# A nanobody against a bacterial PIN domain

The site on this bacterial PIN domain-containing protein poses a mixed chemical problem. Helical leucines and a tryptophan offer oily surface, while lysines and a glutamate elsewhere in the site carry charge. A binder must cover nonpolar side chains while compensating any polar groups it takes out of water.

Target sequence: MNLLLDTQIMLWRLLHTATRELMATKHCLVSVASIWEVAIKYRLGKLAVDPTSFRDESLAAGATLLPINDAHAIETVRLPGIYEDPFDRLLIAQAGIEGLVAVSADARWDQYGIARRRP

The binder is a 118-residue nanobody (VHH).

Starting sequence: QVQLVESGGGLVQPGGSLRLSCAASGFTIYDYPMIWVRQAPGKGPEWIAMINKSTPINRDDSTKGRFTISRDNAKNTLYLQMTSLKPEDTALYYCARLDEDTFRIKYRGPGTQVTVSS

Backbone model:
């Protein structure tokens, strides 16, 4: 079972044992979209974790990077307008196209017809 | 009123040690994840260490185990113990309170300057 962790879940591994245990026992992916989201928040001064550190620590924790391709970006157009965060929409599209189970604390993701797992 | 005030910075020779303090008021420091961040001139902010409840989370790659976060809940004070200091550790060091759910810095102190030089 391959899990796509959303940005928040990946950051939570720093604070929560349960998230670290999940990553130790399952095949986890982190999207390049999450790296971009971190970069934006870091540049705005809203997040102290820099994008290089986020990437390197994600890989060290055993995650595999998931690149963004054109099919991922195009698919976001077909998602219902329930949720407008562009990073979350891209992650949801990637989970659907790549057949991944998304790990997110946001129950609204259930409305997109993808498989979701609570953290 | 939430306030964080750092102290303990200063000029130190390479190889030296410092303990930074961050006095918190307006909230109970144990109830929130806390973080130390540094910012050198011309560089972006760099997280150093975090503590959640009783669990410290030290960053190993940039400080190579030389820095240790702790707190004294009775004094409502956060600490950063720094050892084997190097010139590249020269920076403004500040503490911050994190939002556990969003991982955003919501409150931060003005910082204390650490200068490592001969």
């Amino acid at each position: 079972m391959n899990l796509l962790l959303d940005t928040q879940i990946m950051l939570w591994r720093l604070l929560h044992t349960a998230t670290r245990e999940l990553m130790a026992t399952k095949h986890c992916l982190v999207s390049v979209a999450s790296i971009w989201e971190v970069a934006i928040k870091y540049r705005l001064g809203k997040l102290a974790v820099d994008p290089t550190s986020f990437r390197d620590e994600s890989l060290a924790a055993g995650a595999t990077l998931l690149p963004i391709n054109d099919a991922h970006a195009i698919e976001t157009v077909r998602l219902p307008g329930i949720y407008e965060d562009p990073f979350d929409r891209l992650l949801i599209a990637q989970a659907g196209i790549e057949g991944l189970v998304a790990v997110s604390a946001d129950a609204r993701w259930d409305q997109y017809g993808i498989a979701r797992r609570r953290p | 009123q939430v306030q964080l005030v750092e102290s303990g910075g200063g000029l130190v020779q390479p190889g030296g040690s410092l303990r930074l303090s961050c006095a918190a008021s307006g909230f109970t420091i144990y109830d929130y994840p806390m973080i130390w961040v540094r910012q050198a001139p011309g560089k972006g902010p760099e997280w150093i260490a975090m503590i959640n409840k009783s669990t410290p989370i030290n960053r190993d790659d940039s400080t190579k185990g030389r820095f240790t976060i702790s707190r004294d809940n009775a004094k409502n004070t956060l600490y950063l113990q720094m050892t084997s200091l190097k010139p590249e550790d020269t920076a403004l060091y500040y503490c911050a309170r994190l939002d556990e759910d969003t991982f955003r810095i919501k409150y931060r102190g003005p910082g204390t300057q650490v200068t490592v030089s001969s």

Nothing here is assayed: the structures and all effects on binding are a model's predictions. Numbering is sequential along each chain and follows no antibody scheme. Each step makes one substitution in the baseline, the best design so far.

## CDR2 and the target's helices

Problem 1. Should I57M, in the binder's CDR2 loop, be a priority when choosing which designs to make?

Solution. No, predicted binding falls sharply, and I57 stays. The isoleucine rests against target L14 and L15, whereas the methionine variant cannot be placed reliably. Both side chains are hydrophobic, so the longer, more flexible shape may be the difficulty.

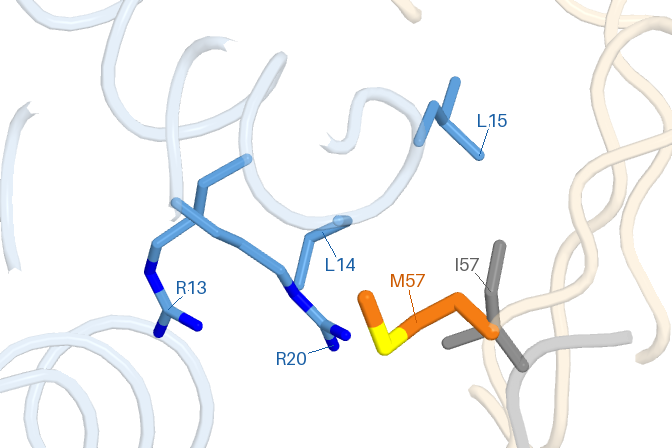
I57M near target L14, L15 and R20, with the old side chain gray, the new one orange and target residues blue. Here and below, any dashes link polar atoms that lie close in one sampled model; some don't hold up in repeat predictions, and the text doesn't count them.

Problem 2. How would binding shift if CDR2 took on R59F?

Solution. It is predicted to weaken greatly, so R59 is kept. The arginine forms a hydrogen bond with target S53 and a salt bridge with target E57. Phenylalanine can make neither, a plausible cause, although the variant's own contacts are uncertain.

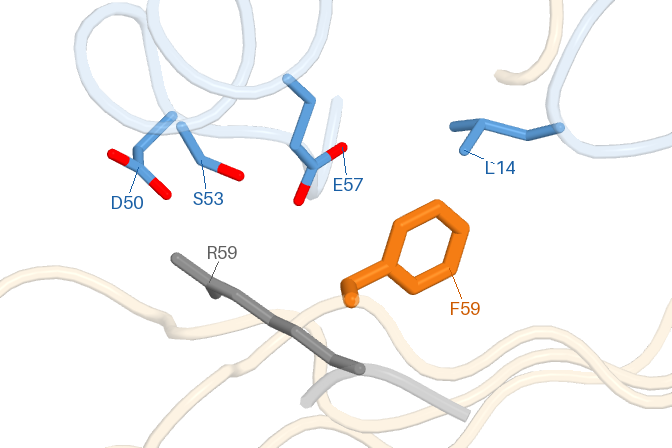
R59F laid onto the baseline's pose, near target S53 and E57.

## CDR3 and CDR2 around target L15

Problem 3. Would a variant with F103P in CDR3 outcompete the baseline for the target?

Solution. No, it is expected to lose by a wide margin and is set aside. Binder F103 lies against target L11, L14, L15 and L47. Proline removes the aromatic ring and constrains the backbone, but without a trustworthy structure this step cannot separate those effects.

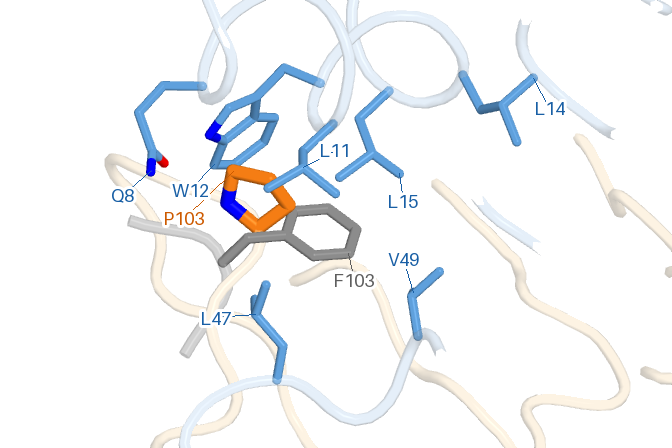
F103P among target L11, L14, L15 and L47.

Problem 4. What does F103H do to the binder's affinity?

Solution. It lowers predicted affinity, and F103 remains. The variant has no dependable pose. Histidine keeps a flat ring but adds polar nitrogens, which may be poorly accommodated among the target leucines that phenylalanine touches.

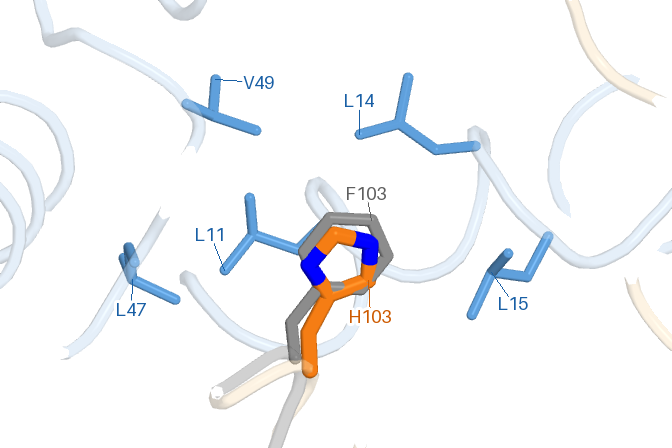
F103H beside target L11, L14, L15 and L47.

Problem 5. Does a variant with N52F in CDR2 gain or lose affinity relative to the baseline?

Solution. It loses a great deal of predicted affinity, so N52 stays. The asparagine makes a hydrogen bond to the backbone of target L15. Phenylalanine is bulkier and cannot make that bond. Either difference could matter, as the variant's placement is unresolved.

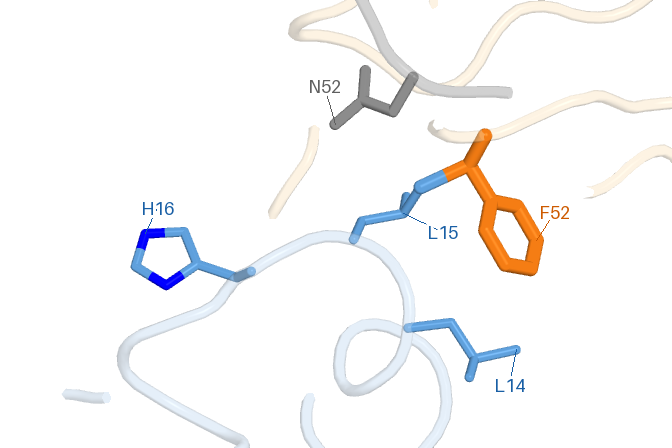
N52F near target L14, L15 and H16.

## CDR3 between lysines and leucines

Problem 6. If R104E went into CDR3, would the complex be more or less stable?

Solution. More stable, by prediction, and R104E joins the baseline. Arginine holds a positive charge near target K41 and K46. Glutamate instead forms a salt bridge with K41 and leans against K46. Turning repulsion into attraction appears to outweigh the loss of binder R59's salt bridge to target E57 and binder E100's hydrogen bond to target H16.

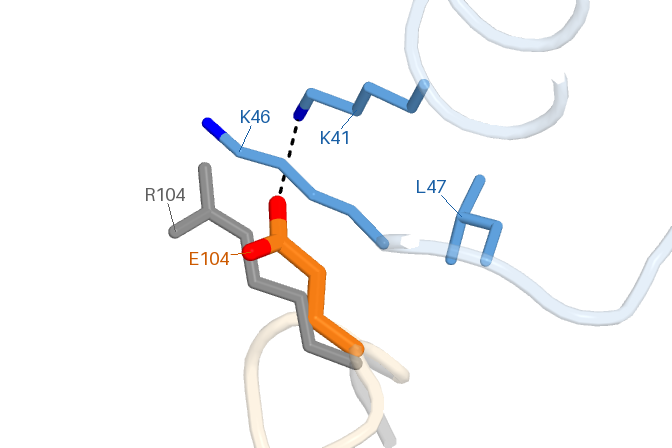
R104E beside target K41, K46 and L47.

Problem 7. Does F103G deserve priority among the binders to make?

Solution. Not particularly: predicted binding is about unchanged, and F103 is retained. In this baseline the ring touches target L11, L14, L15 and V49. Glycine only grazes target L15 and L47, while binder E104 gains contact with target L47. The contacts do not explain why so much packing is dispensable. The result hints that proline's earlier penalty involves the backbone, though the baselines differ.

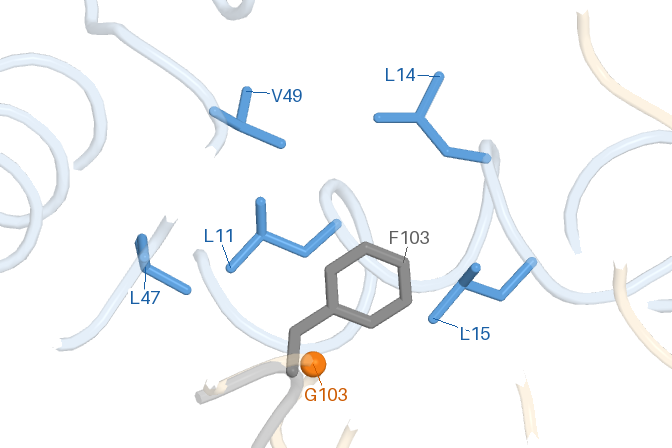
F103G among target L11, L14, L15, L47 and V49.

Problem 8. How would binding shift with E104T in CDR3?

Solution. It is expected to weaken, so E104 stays. Threonine still touches target K46 but gives up the salt bridge to target K41, and binder D101 loses a backbone hydrogen bond to target W12. Since both arginine and neutral threonine trail glutamate, the negative charge itself probably contributes.

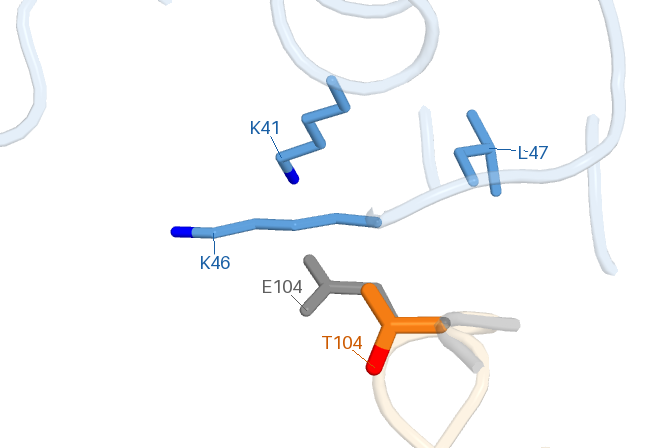
E104T next to target K41 and K46.

## The CDR loops on the leucine-rich helix

Problem 9. Would a variant with P33W in CDR1 outcompete the baseline?

Solution. No, it is predicted to lose, and P33 remains. Both residues touch target L15, but the neighbors change. Binder M50 loses contact with target L14, binder N52 its packing against target L15, and binder W47 its hydrogen bond to target S53. Binder R59 now bonds to that serine, and binder E104 gains packing against target K41. The large indole may disturb more than these gains repay.

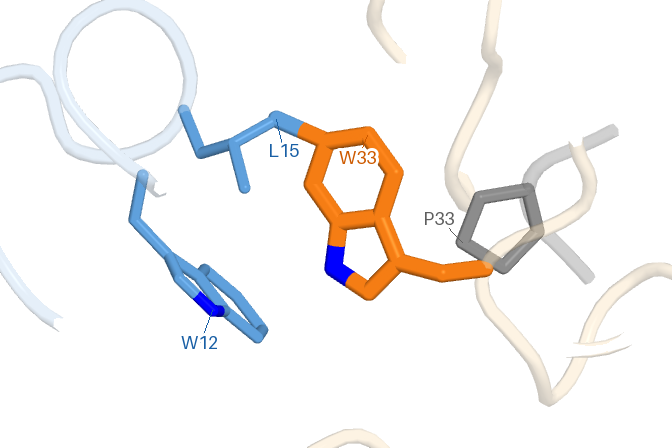
P33W near target W12 and L15.

Problem 10. What does F103W, in CDR3, do to affinity?

Solution. It reduces computed affinity and is dropped. Tryptophan keeps target L15 and reaches target W12, but leaves target L11, L14 and V49. Binder P33 also parts from L15, and the hydrogen bond to target S53 passes from binder W47 to R59. The larger ring may not fit where phenylalanine sits.

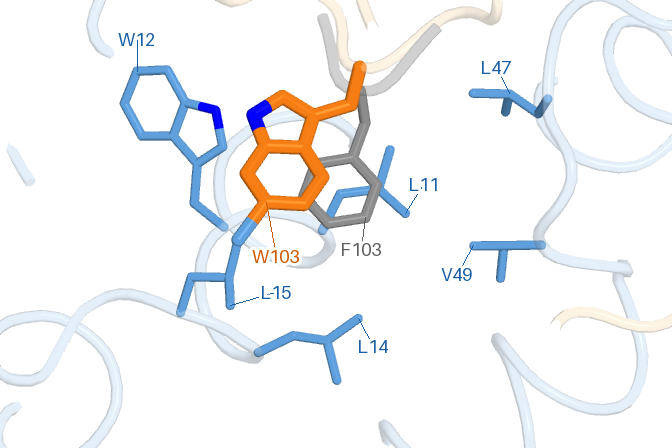
F103W among target L11, W12, L14, L15 and V49.

Problem 11. Does the F103L variant gain or lose affinity relative to the baseline?

Solution. It gains predicted affinity, and F103L is carried forward with R104E. Leucine keeps contact with target L11, L14 and L15, though not V49. Binder I57 loses target L14, and binder R59 again replaces W47 as the partner of target S53. That exchange also accompanies F103W, so it is unlikely to explain the gain alone. Leucine may fit the helix more comfortably than a ring while supplying packing that glycine lacks.

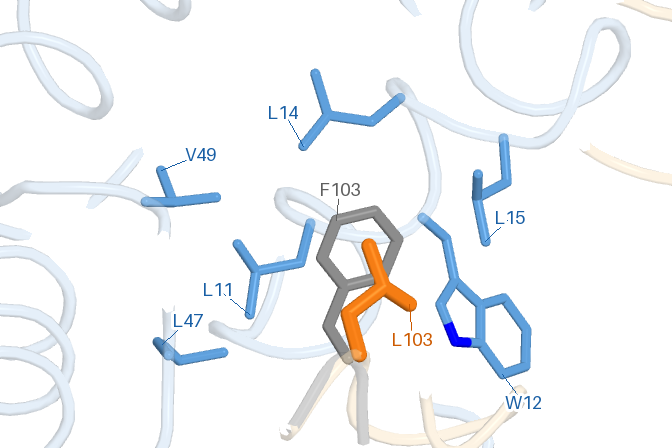
F103L among target L11, L14, L15 and V49.

Problem 12. With M50Y in CDR2, would the complex be more or less stable?

Solution. Much less stable in the model, so M50 stays. Methionine covers target L14 and L15, whereas tyrosine lies against target L15 and H16 and hydrogen-bonds to the histidine. Binder N52 and I57 also pick up H16, and binder W47 reaches L15. Meanwhile binder P33 and N52 lose their hold on L15, including the asparagine's hydrogen bond. The rigid ring seems to shift the loops along the helix, at a cost the new contacts do not cover.

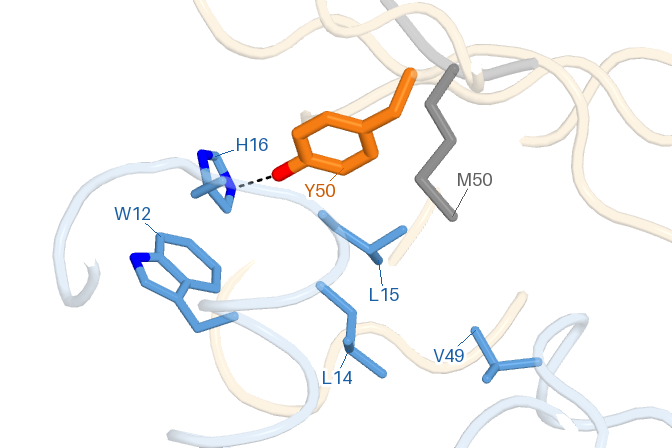
M50Y beside target L14, L15 and H16.

Problem 13. Should I57V, in CDR2, be prioritized?

Solution. There is no particular reason: modelled binding holds about steady, and I57 is kept. Isoleucine rests on target L15, while the shorter valine just brushes target L14. Binder R59 loses its hydrogen bond to target S53, and binder D61 approaches the like-charged target E57. Valine shares isoleucine's compact branching, which may be why it is tolerated where methionine is not.

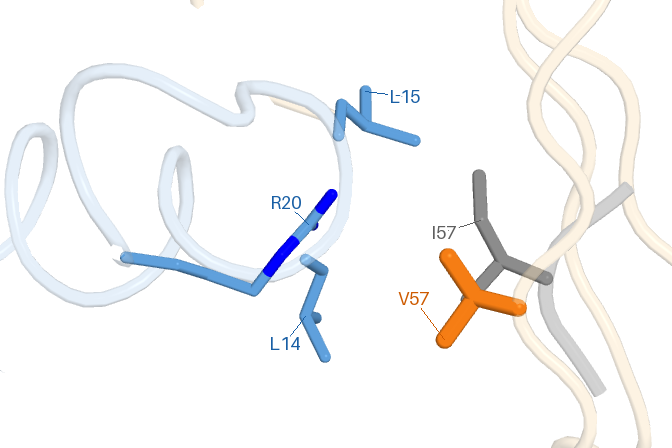
I57V near target L14, L15 and R20.

Problem 14. How would binding shift if CDR2 took on N52I?

Solution. It is predicted to weaken severely, and N52 remains. Isoleucine still touches target L15 but cannot hydrogen-bond to its backbone. Binder P33 also loses L15, and binder L103 loses target L14. Together with N52F, this suggests that larger hydrophobic side chains sit poorly beside this stretch of polar backbone.

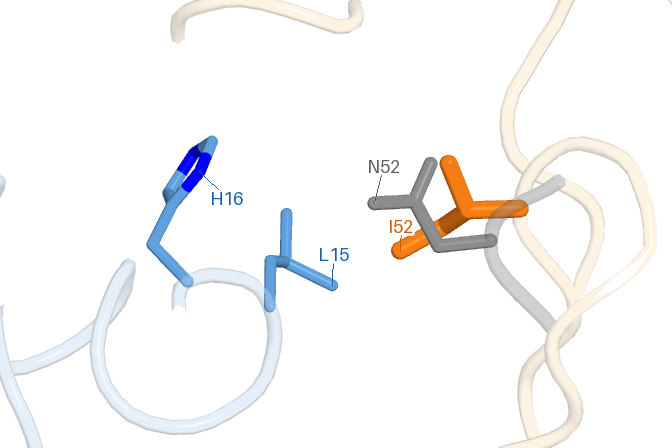
N52I next to target L15 and H16.

Problem 15. Would a variant with P33L in CDR1 outcompete the baseline?

Solution. Yes, it is predicted to, and P33L enters the baseline. Leucine, like proline, touches target L15, while binder N52 loses both its packing and its hydrogen bond to that residue. The contacts alone do not explain the gain, though leucine may cover L15 better without tryptophan's bulk. The hydrogen bond appears dispensable here, so the penalties at binder position 52 may also reflect size or shape.

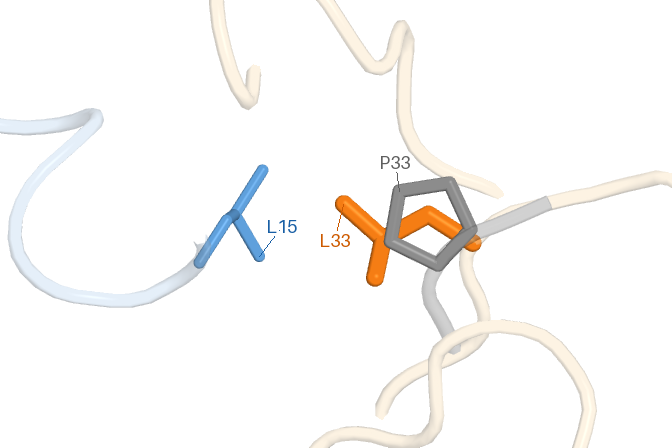
P33L beside target L15.

## CDR2 near target R20 and CDR3 near target Q8

Problem 16. What does I57K, in CDR2, do to affinity?

Solution. It lowers predicted affinity, so I57 stays. Lysine gives up isoleucine's contact with target L15 and brings a positive charge close to target R20. Repulsion is a likely contributor, and a long, flexible chain may suit this position poorly, as with methionine.

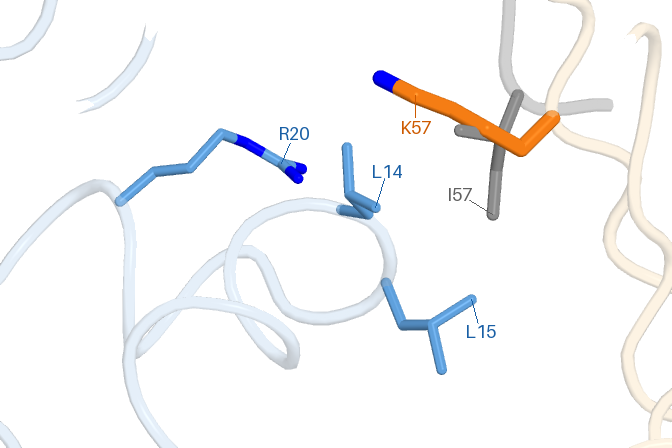
I57K near target L15 and R20.

Problem 17. Does a variant with T102L in CDR3 gain or lose affinity relative to the baseline?

Solution. It loses computed affinity, and T102 is kept. Threonine and leucine both make only glancing contact with target Q8, L11 and L47, so the contacts offer no explanation. Threonine may help shape the loop.

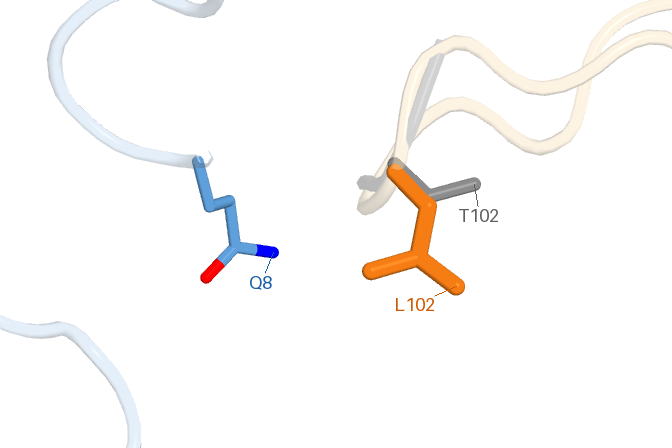
T102L next to target Q8.

## The whole interface

The best design carries P33L, F103L and R104E. It is predicted to bind far better than the starting nanobody, and its interface is modelled with confidence.

Final sequence: QVQLVESGGGLVQPGGSLRLSCAASGFTIYDYLMIWVRQAPGKGPEWIAMINKSTPINRDDSTKGRFTISRDNAKNTLYLQMTSLKPEDTALYYCARLDEDTLEIKYRGPGTQVTVSS

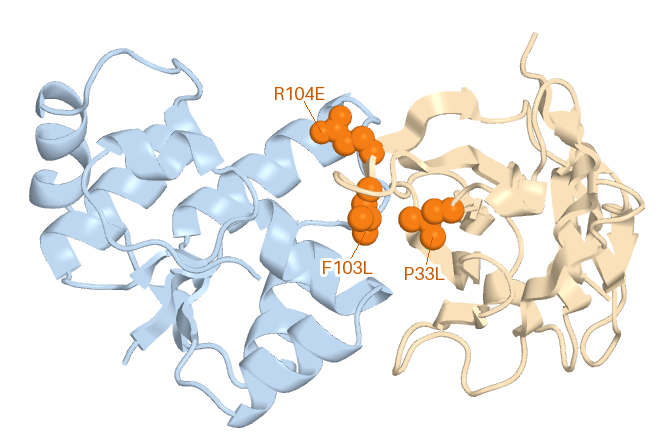
The final complex, with the target pale blue, the binder pale orange and the side chains from P33L, F103L and R104E as orange spheres.

The predictions favor a binder that covers target L11, L14 and L15 with medium-sized hydrophobic side chains: leucine at binder positions 33 and 103, methionine at 50, and isoleucine or valine at 57. They also favor matched charges, with binder E104 facing target K41 and K46, and binder R59 reaching target S53 and E57. Small polar residues are preferred at binder N52 and T102 over the hydrophobic replacements tried.

Other contacts support the modelled interface but are not varied here. Binder framework residues V37, P45 and W47 together meet target L14, Y42, A48 and V49. Backbone hydrogen bonds link binder D101 to target Q8 and W12, and binder I105 to target K46.

In the binder, the predictions argue against tryptophan at 33 or 103, aromatic rings at 50, 52 or 59, proline or histidine at 103, and long, flexible chains at 57. They also disfavor positive charge facing target R20, K41 or K46.